The target was a DUF971 domain-containing protein from a Chloroflexota bacterium, and the binder was a nanobody. Every structure and every effect on binding described here came from computation, not experiment.

Target sequence: MPRPQKILIDTETQAMQIIWPDGHESIYDLTYLRRACPCAECQPWKEGVGEPGKSPESVLKAEGKLNAVSDVIPIGGYAIQFHWADGHSYGIYDWNYLRELCPCDEDVAKRRQSTE

Starting nanobody: QVQLQESGGGLVQPGGSLRLSCAASGFTISYNNMNWVRQAPEKGLEWVSAIDAYGGTTYYKDSVKGRFTVSRDNAKNTLYLQMNSLKPEDAAQYYCAKEIYHYPGKIDYRGQGTQVTVSS

This is the structural model for those sequences.
């Protein structure tokens, strides 16, 4: 599992930055990460079957919250857990998952052009 | 249940045009990144075009830029691919595909496809 060299959360931009061992930089909007929560309760949102106006992203906005997270907790050196402003905290984001989620244009283009 | 239904394929001459449609149900098309992919005989699946969620930025494979236009109609929950100046190498089964909601660039649902044939 690749371990991050650096992790920063910027409350002004509401984003998390990770610098990976190979020098790659990932920048994740916090609402994007909330949308990507890997726990079983978030399965309907991940499948695109959530009710209109009830996606994790829209819940954070509808509650008028200025900060998407209330806490970020390291888990055993291999993952992080977010405590979201909507009260959700069940998802464990390991480093492989976070690297696979990188939303940068280069990685998205590579995933689209994959033959698999 | 997510469903994607492509239509509008057919037989055209080189230089001709076709408009493909993809009717979506079980999700809101404008909240999701959507793709057109194609498969020709003896070839793997090839990415053709994408349109991003919300703002609708469009992307194209270099070989189709300027000839193909991806678009959507949010009121009809339908994705389109306008194909102009068709070439024999464009002949393929064309699929509409939805990206995983939280994983840009990764497909989770694909339709049955519609056949485009370009013959001289």
């Amino acid at each position: 599992m690749p371990r991050p060299q650096k992790i920063l959360i910027d409350t002004e931009t509401q984003a998390m930055q990770i610098i990976w061992p190979d020098g790659h930089e990932s920048i994740y909007d916090l609402t994007y990460l909330r949308r990507a929560c890997p726990c079983a309760e978030c399965q309907p949102w991940k499948e695109g079957v959530g009710e209109p106006g009830k996606s994790p992203e829209s819940v954070l906005k509808a509650e008028g919250k200025l900060n998407a997270v209330s806490d970020v907790i390291p888990i055993g050196g291999y993952a992080i857990q977010f405590h979201w402003a909507d009260g959700h905290s069940y998802g464990i984001y390991d480093w492989n998952y976070l690297r696979e989620l990188c939303p940068c244009d280069e990685d998205v283009a590579k995933r689209r052009q994959s033959t698999e | 249940q997510v469903q994607l239904q492509e239509s509008g394929g057919g037989l055209v001459q080189p230089g001709g045009s076709l408009r493909l449609s993809c009717a979506a149900s079980g999700f809101t098309i404008s909240y999701n990144n959507m793709n057109w992919v194609r498969q020709a005989p003896e070839k793997g699946l090839e990415w053709v075009s994408a349109i991003d969620a919300y703002g609708g930025t469009t992307y194209y494979k270099d070989s189709v830029k300027g000839r193909f236009t991806v678009s959507r109609d949010n009121a009809k929950n339908t994705l389109y691919l306008q194909m102009n100046s068709l070439k024999p190498e464009d002949a393929a089964q064309y699929y509409c595909a939805k990206e995983i909601y939280h994983y840009p660039g990764k497909i989770d649902y694909r339709g049955q496809g519609t056949q485009v044939t370009v013959s001289s």

Numbering runs sequentially along each chain, not by an antibody scheme. The site comprised helical target residues around Y32–A36, W45–E47 and Y97–Q113, plus loop residues including G48–P52. The nanobody surrounded target R112, with W47 and A50 packing against it and D52 and E99 forming salt bridges. CDR3 residues 101–106 supplied the other main contacts. This design was the first baseline.

## Candidate 1

Weaker binding was computed for Y101→G in CDR3. The tyrosine had rested against target R35, W45 and K46, whereas the variant could not be placed reliably. Glycine may have left the loop too flexible.

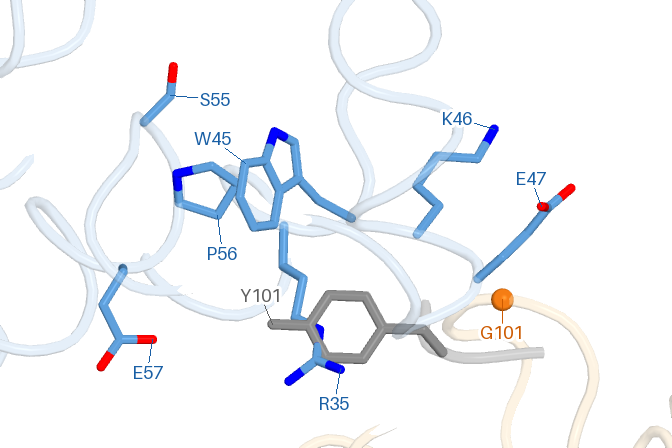
Y101→G near target R35, W45 and K46, with the old side chain gray, the new residue orange and the target blue. The close-ups each come from a single predicted structure, whose polar contacts are dashed; some don't hold up in repeat predictions, and the text doesn't count them.

## Candidate 2

The CDR3 edits I100→L, Y103→F and G105→P were predicted to be strongly destabilizing. Binder I100 had only grazed target K46, but Y103 had hydrogen-bonded to the backbone of target E100, and G105 had shared a backbone hydrogen bond with target R112. Phenylalanine lacks the hydroxyl and proline the amide hydrogen, though without a dependable structure the cause stayed open.

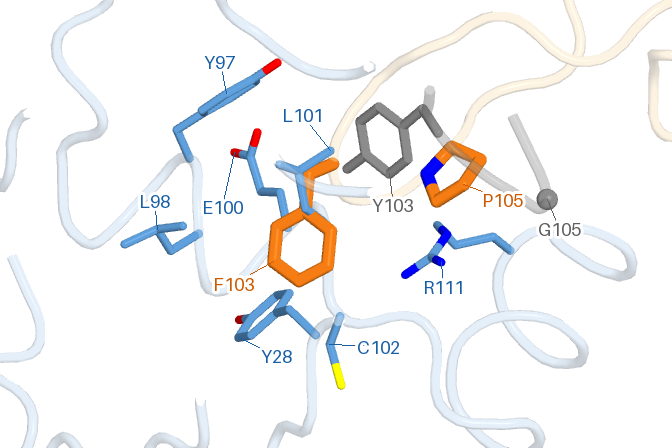
Y103→F and G105→P, overlaid on the baseline pose near target E100, L101 and R111.

## Candidate 3

With Y54→L in CDR2 and Y101→S and Y103→L in CDR3, modelled binding roughly matched the baseline, which was retained. Position 54 lost only marginal contacts. Serine replaced ring packing with hydrogen bonds to target R35 and the K46 backbone, while leucine still lay against target L101 and R111. Neither CDR3 ring seemed indispensable, although gains and losses may have cancelled.

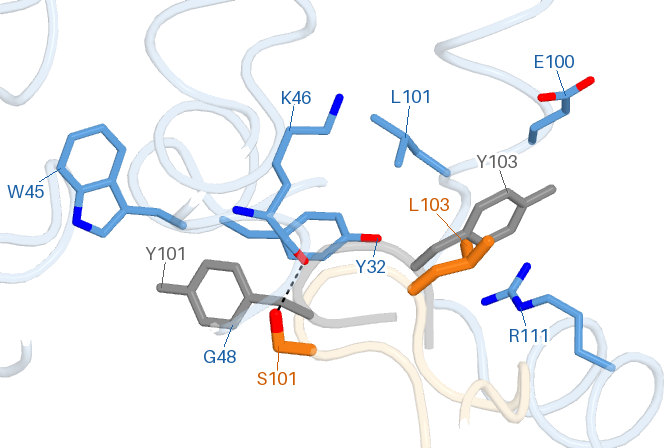
Y101→S and Y103→L with target K46, E100, L101 and R111.

## Candidate 4

For P104→L and K106→R in CDR3, the calculation gave much weaker binding. The proline had nestled against target Y32 and V108, its backbone hydrogen-bonding to target R111, which the lysine also touched. No convincing complex emerged, so neither edit could be singled out.

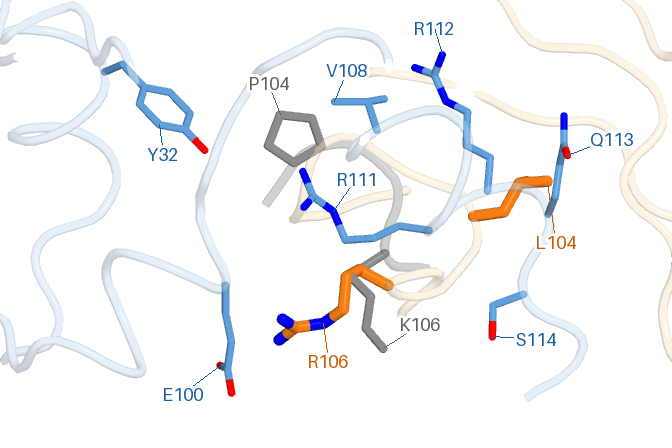
P104→L and K106→R, superimposed on the baseline pose near target Y32, V108 and R111.

## Candidate 5

The predicted verdict on P104→M alone was strong destabilization, again without a reliable placement. Methionine and leucine are both hydrophobic, so proline probably offered something more specific: a compact ring that fitted by target Y32 and V108 while fixing the loop's turn.

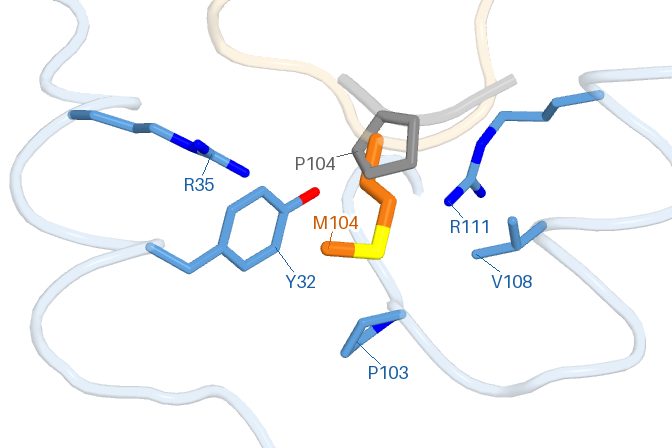
P104→M beside target Y32, V108 and R111.

## Candidate 6

With Y103→P in CDR3, the nanobody was predicted to engage the target better, and this became the baseline. Proline gave up the hydrogen bond to target E100 but still packed against E100, L101 and R111. Binder H102 gained packing on target Y32, while binder Y101 lost it on target W45. Consecutive prolines may have stiffened the loop in a suitable shape.

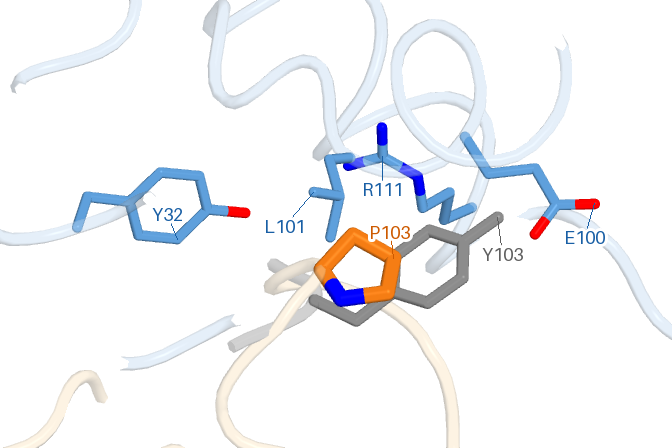
Y103→P with target Y32, E100, L101 and R111.

## Candidate 7

Computed binding weakened with D52→E in CDR2 and H102→Q in CDR3. Glutamate kept the charge but lost the salt bridge to target R112, suggesting that side-chain length mattered. Glutamine made hydrogen bonds to the target backbone at Y32, A36 and K46, yet lost histidine's contact with target L101. Either loss could have contributed.

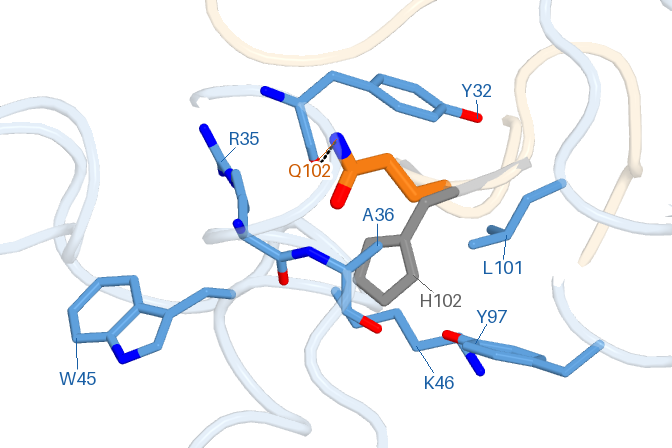
H102→Q among target Y32, R35, A36, K46 and L101.

## Candidate 8

Together, P103→Y, K106→R and I107→M in CDR3 were predicted to destabilize binding severely. Arginine packed against target R111 and methionine against R112. The restored tyrosine regained its hydrogen bond to target E100 but missed L101, and binder H102 lost its packing on target Y32. That fitted a shaping role for proline, though the contacts hardly explained so large a drop.

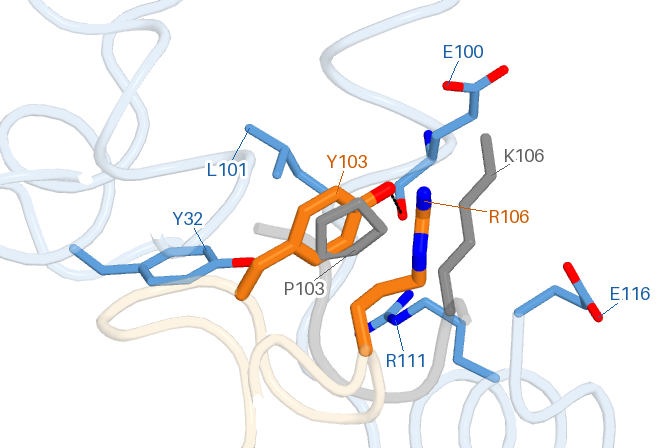
P103→Y and K106→R near target E100, L101 and R111.

## Candidate 9

Carrying N32→Y in CDR1 and Y101→D and I107→M in CDR3, the nanobody bound better in the model, and all three edits entered the baseline. The asparagine had only brushed target G48, whereas tyrosine packed against target P52. Aspartate formed a salt bridge with target R35, and methionine reached target R112 and T115, where isoleucine had made no lasting contact. Each was a plausible gain, but none was tested alone.

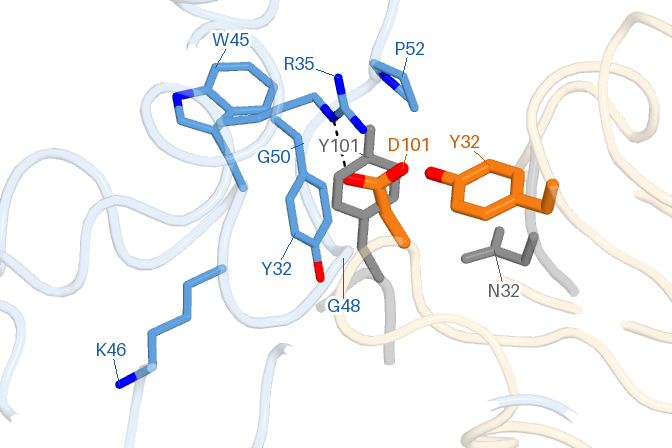
Y101→D and N32→Y with target R35, K46, G50 and P52.

## Candidate 10

The calculation gave weaker binding for Y31→I in CDR1 with H102→W and K106→E in CDR3. Isoleucine kept contact with target P52 but lost E51. Tryptophan touched more of the target and hydrogen-bonded to its Y97, yet forfeited histidine's bond to the target W45 backbone. Position 106 stayed at the fringe of target R111 despite the charge reversal.

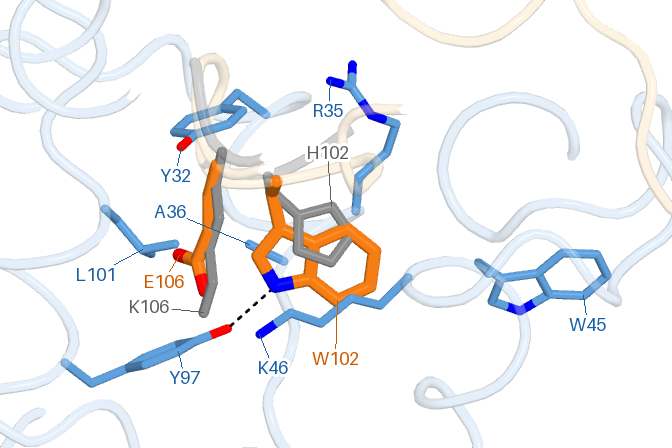
H102→W and K106→E, with target Y32, W45 and Y97 drawn.

## Candidate 11

T28→S in CDR1 was predicted to be about neutral and was not carried forward. Threonine had merely skimmed target E51, and serine made no persistent contact, as befitted a peripheral position.

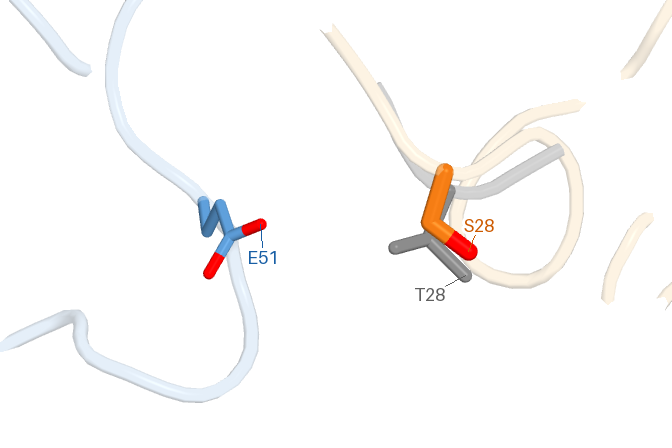
T28→S near target E51.

## Candidate 12

With E99→D and H102→Y in CDR3, modelled engagement was far poorer than the baseline's, and the binding geometry was uncertain. The shorter acid may have fallen short of its salt-bridge partner, target R112. Tyrosine may also have crowded the space histidine occupied among target Y32, A36, K46 and L101.

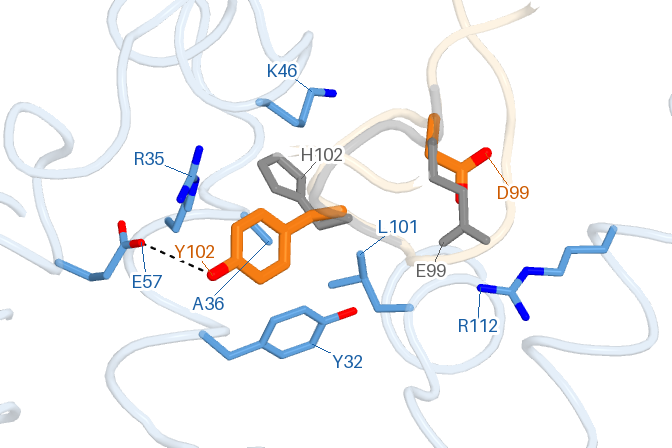
H102→Y and E99→D with target Y32, A36, K46 and R112.

## Candidate 13

Much weaker binding was computed for Y31→L in CDR1 with H102→W in CDR3. Leucine lost the tyrosine's contacts with both target E51 and P52. Tryptophan still packed broadly but hydrogen-bonded to neither target W45 nor Y97. Both differences from candidate 10 could have deepened the loss.

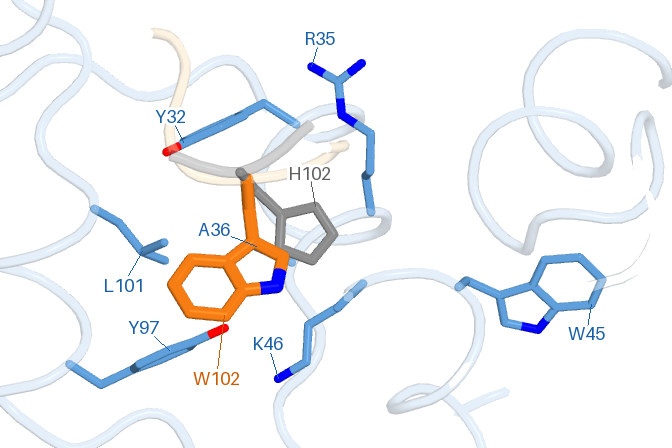
H102→W among target Y32, W45, Y97 and L101.

## Candidate 14

For N35→D in CDR1 with H102→D and P103→L in CDR3, the prediction was heavy destabilization. The asparagine had scarcely touched target R112, while the other edits removed two rings that had packed against target L101 and its neighbors. No trustworthy pose was available to apportion the effect.

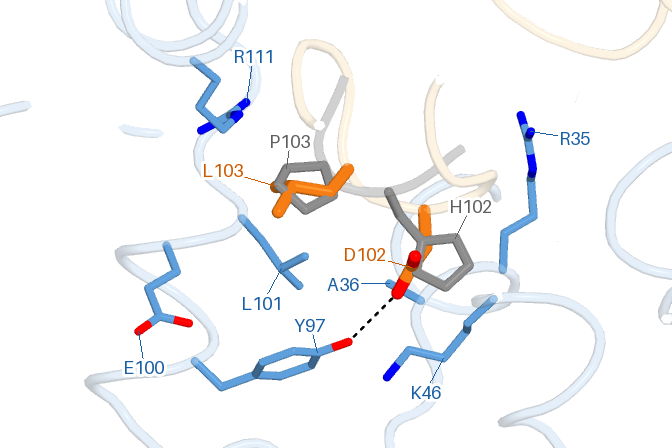
H102→D and P103→L near target A36, E100, L101 and R111.

## Candidate 15

With E99→Q and H102→V in CDR3, the target was predicted to be held far less well than by the baseline. Glutamine removed a charge paired with target R112, and valine's side chain could not hydrogen-bond to the target W45 backbone. These remained inferences, since the complex could not be modelled confidently.

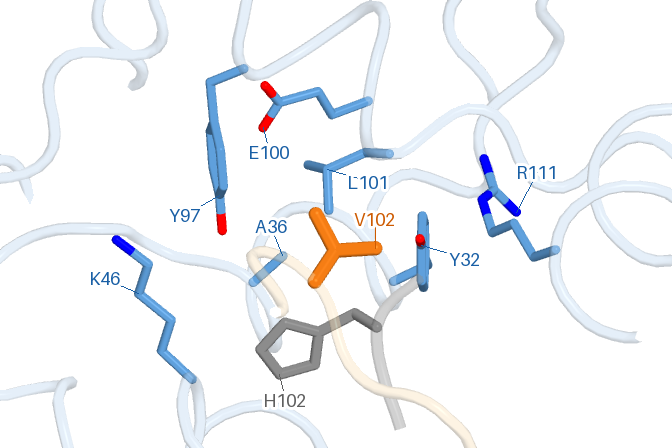
H102→V, laid over the baseline pose near target Y32, A36, K46 and L101.

## Candidate 16

Tighter binding was computed for Y54→G in CDR2 with I100→M in CDR3, and both edits were kept. Glycine dropped a glancing contact with target P52, and methionine just reached target K46, where isoleucine had had no steady partner. Such faint contacts did not explain the gain.

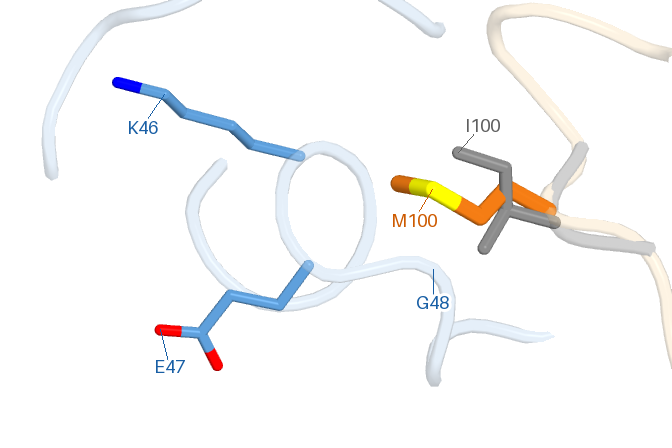
I100→M beside target K46, E47 and G48.

## What the predictions favored

Candidate 16 was the best design, carrying N32→Y, Y54→G, I100→M, Y101→D, Y103→P and I107→M. Its interface was modelled with confidence, and its predicted binding was far better than at the start.

Final nanobody: QVQLQESGGGLVQPGGSLRLSCAASGFTISYYNMNWVRQAPEKGLEWVSAIDAGGGTTYYKDSVKGRFTVSRDNAKNTLYLQMNSLKPEDAAQYYCAKEMDHPPGKMDYRGQGTQVTVSS

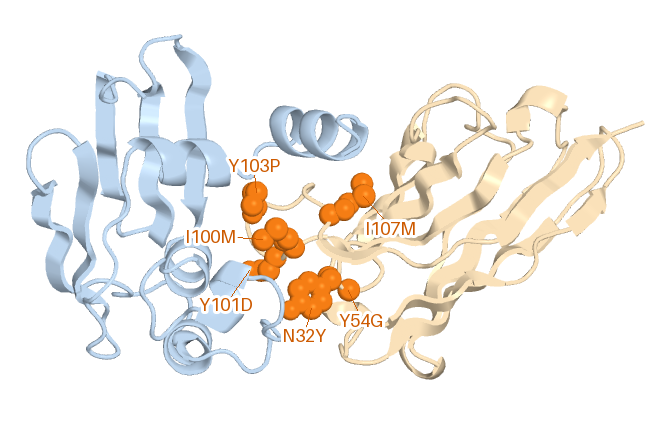
The final complex, with the target pale blue, the nanobody pale orange and the changed side chains as orange spheres.

The predictions favored a binder that enclosed target R112, with aspartate at 52 and glutamate at 99 for salt bridges, W47, A50 and M107 for packing, and G105 for a backbone hydrogen bond. In CDR3, they favored histidine at 102, which combined packing with a hydrogen bond to the target W45 backbone, followed by prolines at 103 and 104 against target L101, V108 and R111. The prolines had the cleanest support, each from a single edit.

Combined edits also supported an acid at binder 101 facing target R35, and tyrosines at binder 31 and 32 along the target's G50–P52 loop. In the final model, binder Y32 hydrogen-bonded to the target G50 backbone.

The predictions argued against glycine at 101 and against replacing P104. Every candidate that altered binder D52, E99, H102 or Y31 also fared worse, although always alongside other edits. Extra bulk and extra contacts were no guarantee of better predicted binding, which seemed to depend more on loop shape and well-placed charges.